Side-chain substitutions in a minibinder against very short patch repair endonuclease

The binder covered a surface of the bacterial very short patch repair endonuclease formed by an exposed β-strand and the helices on either side of it. The first strand of the 90-residue binder paired with this strand, while its second helix lay against the target's C-terminal helix. All structures and binding effects described here were computed from models of the interface, not measured.

Target sequence: MRKVKSRDTSLEKRFRSALFKRGLRFRKRSALPGNPDVVFPKERIVVFIDSCFWHGCPQHLRMPKSNRDYWEKKIAKNRRRDEEVNAYYISSEWTALRLWEHDLKENFEKCVASTERMVRAFREGKTKKER

Starting binder sequence: MKLNEIEFSIKGLYMKLYKKGDKIKVEVYGPNGSYLKLSIPNKKDVKNEDLYEMLLDELEEKVKKYVPKKYRKRLIILFEIAVEVLMEDE

Co-folded model of the target and the binder:
């Protein structure tokens, strides 16, 4: 059956396609810390799509009843890694935007539109805008 | 629509905005910890204009102190967009 969907790469592909159709240009992959899902090199913006399970979403995290200690340690490890990645971007010239996977699933067009607004706001301010 | 949280960083600061109850929580962090934690109502009640203006003033004071001049306007713009996106009606 279809749903096949083995992982949400199609959701990420839909997100990128929607951004591209709106006239935005970006890269899918990079060597930047944390492996951002979308990179806008000209605007110096990276976008992370955070999985609700692996990143411990407060709203949608369901802790399996068995093996609870294992899963708590795994989620805590992911959170620590996220903190290290965020610390990097705080010290860098990159702006990092984080969106939850569930928001893309439930509010897809709003996620695309808000990302576009944020990226375009930097376009107006980035060209050596020496005003 | 239920976009519940937006997180972003820009040079000098990390910001997290999220809904909790009838409020939007705003948390601002720098390299040495929390710089600011505030709440604003999630309603479109016009009385919020004064509270929002006070929050902007306090945010601008922290931004001037911790954010390089080049990035201050961008941070305020991102904050305003994030608040608008989290408010259900615009």
């Amino acid at each position: 059956m279809r749903k096949v969907k083995s992982r949400d790469t199609s959701l990420e592909k839909r997100f990128r396609s929607a951004l591209f159709k709106r006239g935005l240009r970006f890269r899918k992959r990079s060597a930047l810390p944390g492996n951002p899902d979308v990179v806008f090199p000209k605007e110096r913006i990276v976008v992370f799509i955070d999985s609700c399970f692996w990143h411990g979403c407060p709203q949608h995290l369901r802790m399996p009843k068995s093996n609870r200690d294992y899963w708590e340690k795994k989620i805590a490890k992911n959170r620590r890694r996220d903190e290290e990645v965020n610390a990097y971007y705080i010290s860098s010239e990159w702006t990092a935007l984080r969106l939850w996977e569930h928001d893309l699933k439930e509010n897809f067009e709003k996620c695309v539109a808000s990302t576009e607004r944020m990226v375009r706001a930097f376009r107006e301010g980035k060209t050596k805008k020496e005003r | 629509m239920k976009l519940n949280e937006i997180e972003f960083s820009i040079k000098g600061l990390y910001m997290k905005l999220y809904k909790k109850g009838d409020k939007i929580k705003v948390e601002v962090y720098g390299p040495n910890g929390s710089y600011l934690k505030l709440s604003i109502p999630n309603k479109k009640d016009v009385k919020n204009e004064d509270l929002y203006e006070m929050l902007l003033d306090e945010l601008e004071e922290k931004v001037k102190k911790y954010v390089p001049k080049k990035y201050r306007k961008r941070l305020i713009i991102l904050f305003e967009i994030a608040v608008e996106v989290l408010m259900e009606d615009e």

Each mutant was compared with its parent, the best design up to that point, and its substitutions were carried forward only if it ranked higher.

With Y14K/V26I, the complex was predicted to be about as tightly bound as before. Binder Y14, on the second strand, had packed against target I90, whereas lysine only grazed N86 and I90. Position 26 made no steady contact as either residue. The tyrosine ring thus appeared dispensable, and the starting design remained the parent.

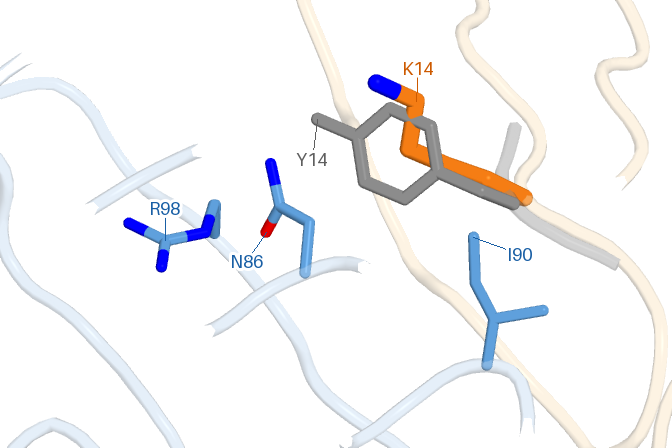
Y14K near target N86, I90 and R98, with the old side chain in gray, the new one in orange and target residues in blue. These views use one predicted model apiece and draw its polar contacts as dashes; the text counts only contacts that most of the models share.

The predicted effect of K11R/E88L on affinity was detrimental. In the parent, the loop residue K11 had hydrogen-bonded to the backbone of target S91, and E88 had lightly touched target K110. The mutant could not be placed reliably on the target, so either the bulkier arginine or the loss of an acid near a lysine may have been responsible.

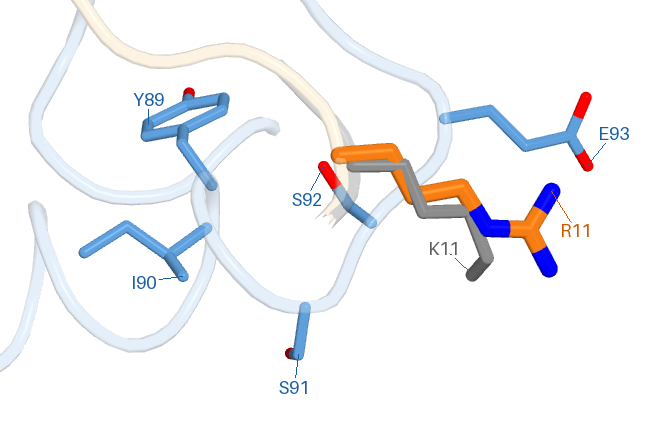
K11R beside target residues Y89 to E93.

Binding was computed to worsen with R74K/E88F, again without a dependable pose. R74, on the binder's second helix, had rested on target F122. Lysine keeps the charge but lacks the flat guanidinium group that suits an aromatic neighbor, although the replacement of E88 near target K110 offered an equally possible cause.

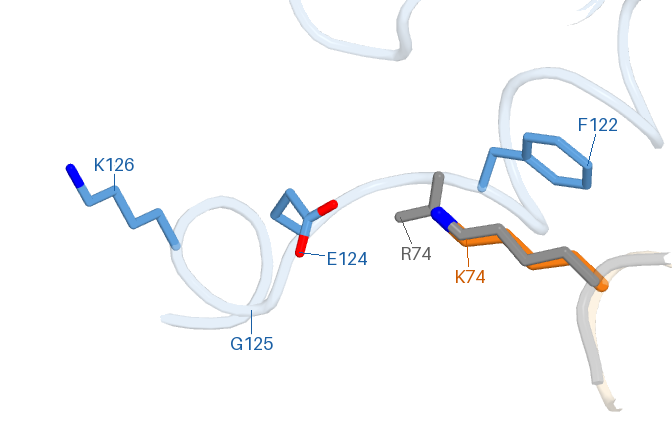
R74K with target F122, E124, G125 and K126.

The E7D/I81S mutant was a weaker predicted binder than the parent and had no well-defined binding mode. Binder E7 had paired through its backbone with target R98, and I81 had packed on target R117 and M118. Aspartate favors strands less than glutamate does, and serine offers little nonpolar surface, so both parts of the interface may have suffered.

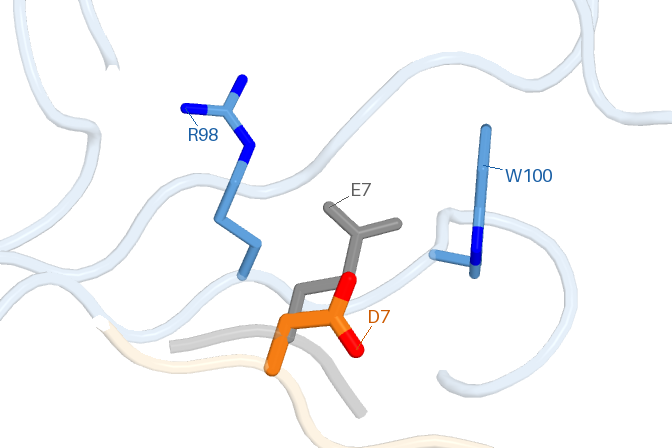
E7D next to target R98 and W100.

With I10M/G12F, the modelled complex seemed more loosely bound, and its geometry was uncertain. Binder I10 had only brushed target I90, W94 and T95, but G12 had formed a backbone hydrogen bond with I90. Glycine allows close approach and unusual backbone angles, which phenylalanine might have prevented.

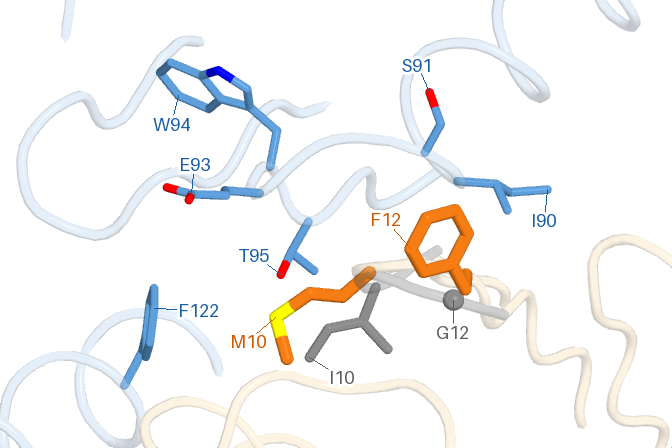
I10M and G12F among target I90, S91, E93, W94, T95 and F122.

E5G/V85T was expected to benefit affinity and became the parent. Binder E5 had packed against target W100, whereas G5 made a backbone hydrogen bond to D103. Removing an acid near that aspartate may have eased the approach. On the helix, V85 had packed on target K110 and S114 and bonded through its backbone to K110; T85 kept only the packing on S114, a polar neighbor suited to its hydroxyl. Elsewhere, binder M1 gained a backbone bond to target Q59, K2 packed on target E106, and I81 reached target S114. Neither substitution could be credited alone.

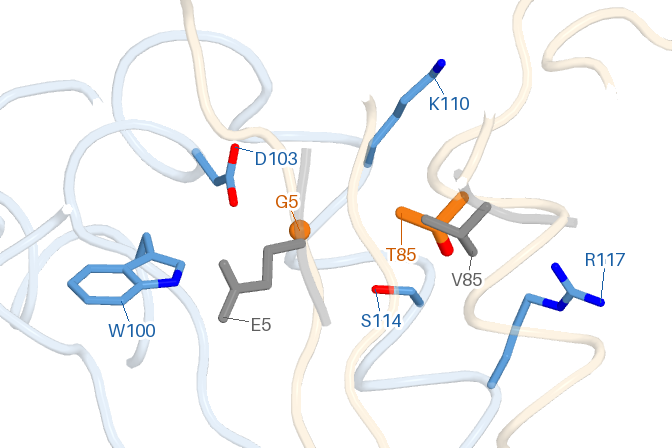
V85T and E5G with target W100, D103, K110, S114 and R117.

The computed binding of G12I/E53Y was far worse, and no credible pose emerged. E53, on the binder's first helix, had no steady target contact, whereas G12 had bonded to the backbone of target I90. As with G12F, a bulky side chain in this loop was the likelier cause, although an effect of E53Y on the fold was not excluded.

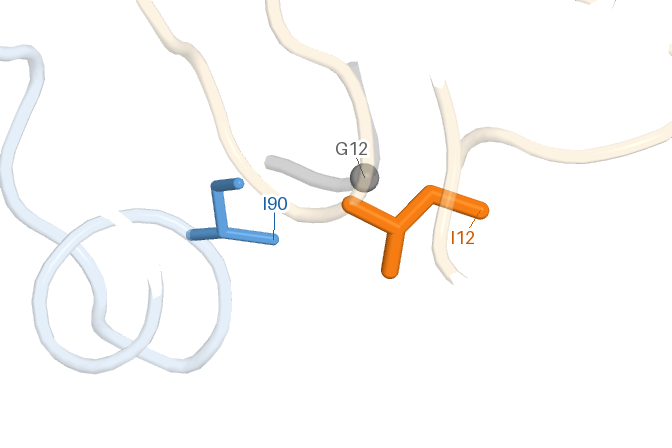
G12I beside target I90.

Set against the parent, E7Q/P31E was a stronger predicted binder and was carried forward. Binder Q7 preserved the backbone pairing with target R98 and also packed against that residue. Unlike aspartate, glutamine retains the length of glutamate, which may have mattered more here than charge. Loop residue P31 had made no steady contact, and E31 just reached target I90. The binder's N-terminus lost its contacts with target Q59 and E106, suggesting that these were not essential.

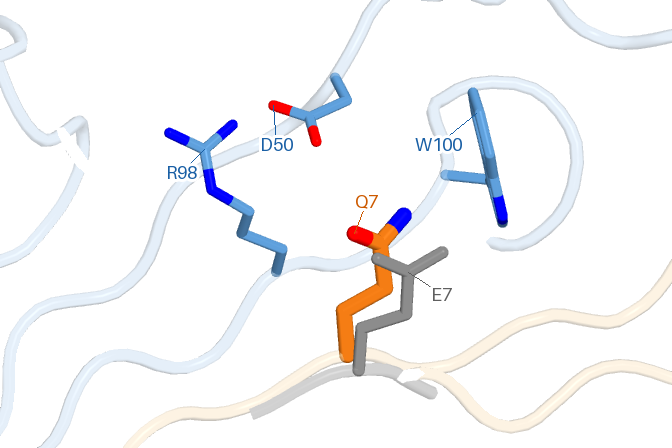
E7Q with target D50, R98 and W100.

With Y71L/A82W, the complex was predicted to be less tightly bound. Binder A82 had scarcely touched target M118, whereas tryptophan packed against L97, L99, C111, S114, T115 and M118. Leucine at position 71 lost the tyrosine's marginal contact with target E93. Binder K11 gained a salt bridge to E93, and T85 gained contacts with target K110 and S114, but Y14 lost the hydrogen bond and packing it had by then formed with target N86. The added contacts did not explain the outcome; the large ring may have crowded the interface.

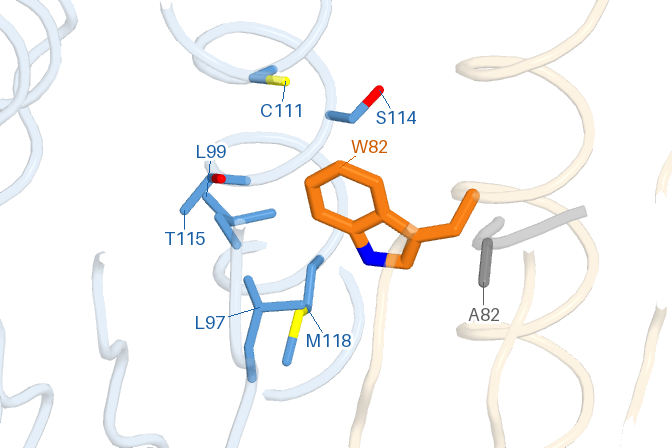
A82W among target L97, L99, C111, S114, T115 and M118.

S9I/K11N had a strongly detrimental predicted effect on affinity. Isoleucine kept the backbone pairing of binder S9 with target A96 and added packing on N86, Y89, I90 and A96. Like the lysine before it, N11 touched the target only lightly around I90 and S92. The pose shifted, however, bringing binder I77 onto target A121 and separating Y14 from target N86. The branched side chain may have fitted only by displacing the binder.

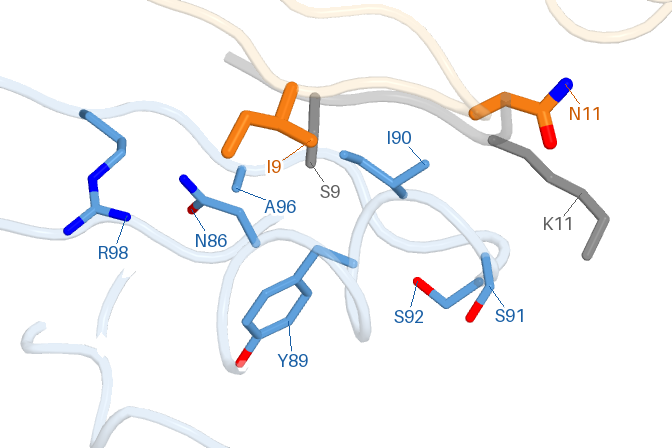
S9I and K11N with target N86, Y89, I90, S91, S92, A96 and R98.

Predicted binding deteriorated sharply with L3K/F8L, which gave no reliable pose. Binder L3 had only skimmed target D103, but F8 had packed on target L97 from the middle of the paired strand. A smaller side chain could have left this hydrophobic contact underfilled, though the new charge at position 3 may also have contributed.

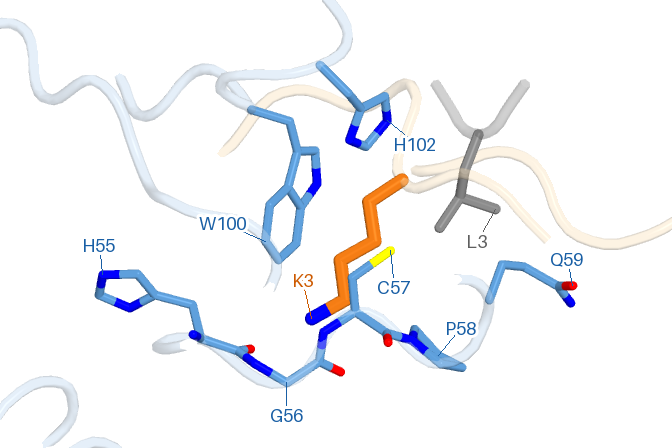
L3K, laid onto the parent's pose, near target H55 to Q59, W100 and H102.

The L3I/I81K mutant was computed to be a much weaker binder, and its placement was unresolved. The change at the peripheral L3 was conservative, whereas binder I81 had packed on target S114, R117 and M118. Lysine would put a positive charge beside R117 and remove a branched hydrophobic group, making it the more probable cause, in keeping with the I81S mutant.

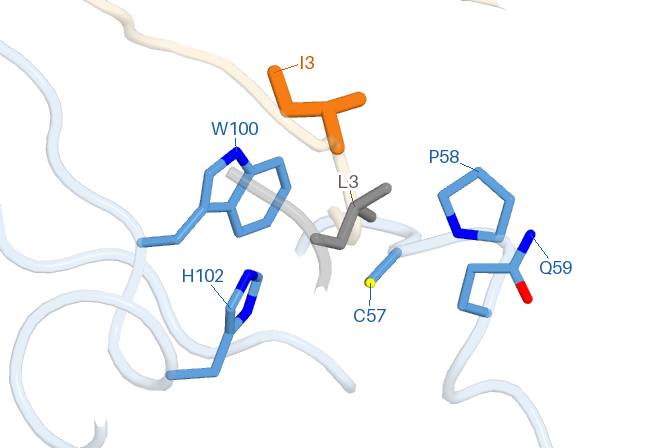
L3I, laid onto the parent's pose, near target C57, P58, Q59, W100 and H102.

With L78R/A82H, the complex seemed far more loosely bound in the prediction, and no convincing arrangement was found. Binder L78 had packed on target M118 and F122, with A82 close to M118. Both substitutions brought larger, polar groups to a nonpolar patch, where burying them would probably be costly.

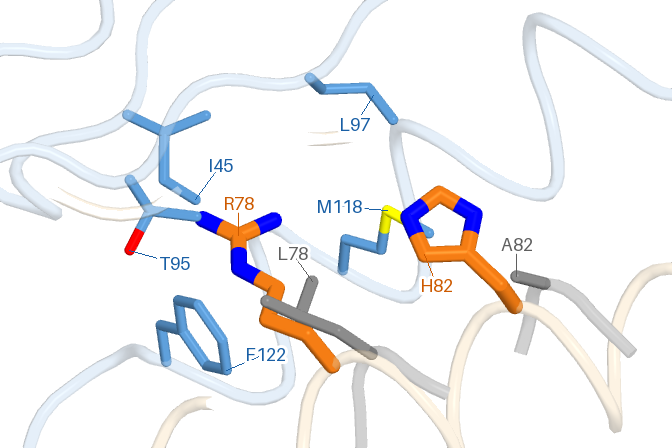
L78R and A82H, laid onto the parent's pose, with target I45, T95, L97, M118 and F122.

The expected effect of L78P/E90Y on affinity was also severely detrimental, with no trustworthy pose. Binder E90, at the C-terminus, had no steady target contact. Proline at position 78 would remove most of the surface that packed on target M118 and F122 and could distort the binder's helix, so it was the more plausible explanation.

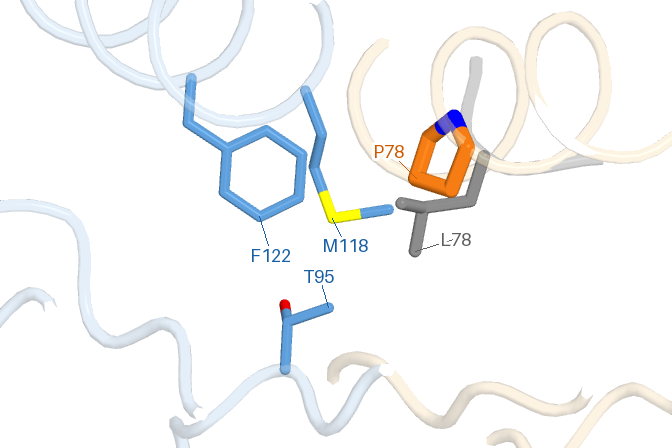
L78P facing target T95, M118 and F122.

Modelled binding worsened with I10L/E88V. Binder I10 had lightly touched target I90 and T95, and leucine did no more at E93, W94 and T95. V88 lost the glutamate's slight contact with target K110. Binder S9, T85 and M87 gained contacts with target I90, S114 and K110, respectively, but Y14 again parted from target N86. Every hydrophobic replacement of E88 had now accompanied a predicted loss, hinting that its charge helped, although none was tested alone.

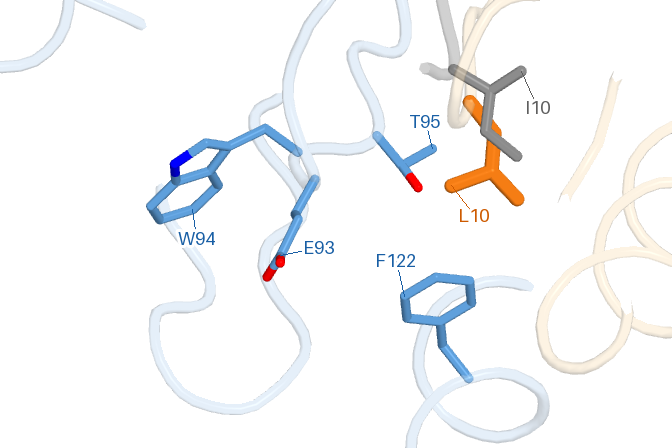
I10L beside target E93, W94, T95 and F122.

L3V/Y14L was predicted to bind more strongly than the parent and replaced it. Binder V3, like L3, made only glancing contact with target D103. L14 gave up the tyrosine's hydrogen bond to target N86 but packed on both N86 and I90. Binder Q7 now hydrogen-bonded to N86, and T85 to target S114. A compact nonpolar residue may have fitted I90 better than tyrosine or lysine while leaving N86 available to Q7, though a contribution from V3 could not be separated.

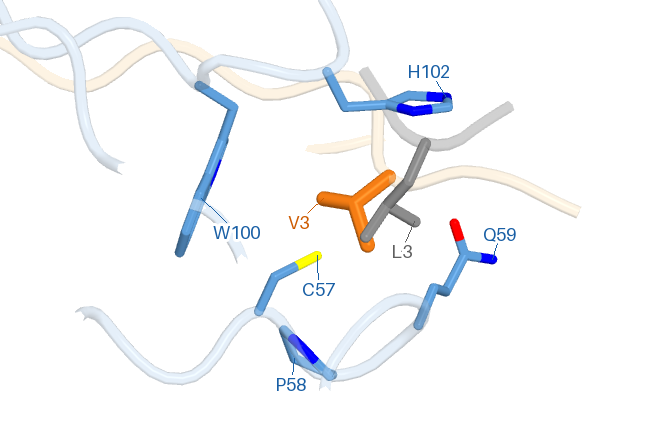
L3V near target C57, P58, Q59, W100 and H102.

With I6F/I10F, the computed complex was much more loosely bound. Binder I6 had packed on target L99, and phenylalanine extended this to L97, S114 and M118. F10 packed on target F122, as I10 did in this parent. Binder S9 gained a hydrogen bond to the backbone of target A96, while K11 lost its bond to target S91. These contacts did not readily account for so large a decline, but two rings may have overfilled the space beside the paired strands.

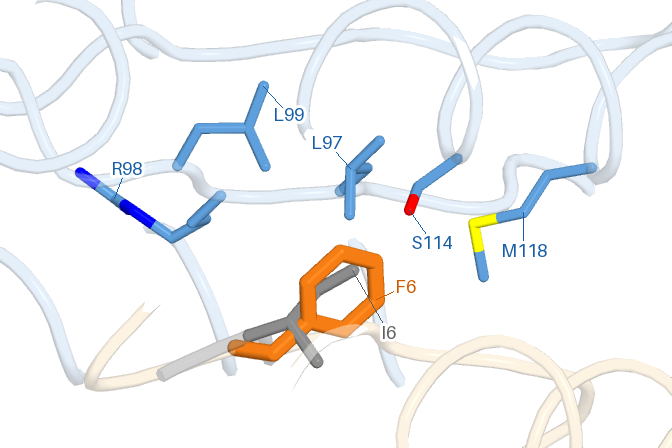
I6F among target L97, R98, L99, S114 and M118.

The best design overall therefore carried L3V/E5G/E7Q/Y14L/P31E/V85T. It was predicted to bind far better than the starting design, and its interface was modelled with confidence.

Final binder sequence: MKVNGIQFSIKGLLMKLYKKGDKIKVEVYGENGSYLKLSIPNKKDVKNEDLYEMLLDELEEKVKKYVPKKYRKRLIILFEIAVETLMEDE

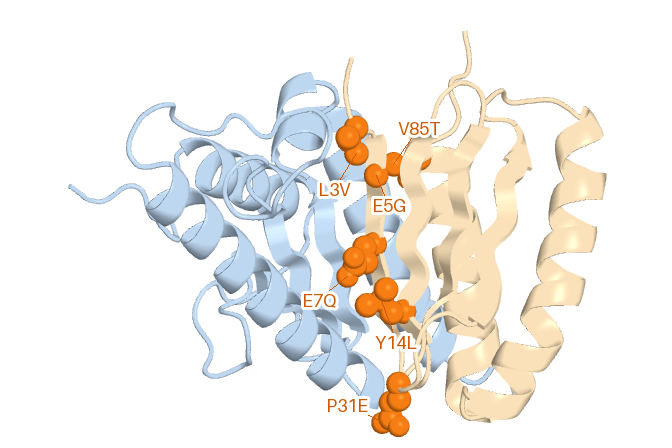
The final complex, with the target in pale blue, the binder in pale orange and the side chains that differ from the start as orange spheres.

Taken together, the predictions favored a binder whose strand paired with target A96 and R98 through Q7 and S9, flanked by backbone bonds from G5 to target D103 and from G12 to target I90. They favored closely sized hydrophobic residues, with binder I6, F8 and I10 on target L99, L97 and F122, L78 and I81 around target M118, and L14 on target I90. Polar groups suited the rim, where binder Q7 met target N86, K11 met S91, R74 met F122, E84 formed a salt bridge with R117, and T85 bonded to S114.

Because substitutions were made in pairs, the individual preferences remained inferences. The predictions nonetheless argued against bulk at binder positions 6, 9, 12 and 82, polar or helix-breaking residues at 78 and 81, and replacement of I10 or E88. Larger side chains that touched more of the target repeatedly accompanied weaker predicted binding, so the models favored a close fit over added contact.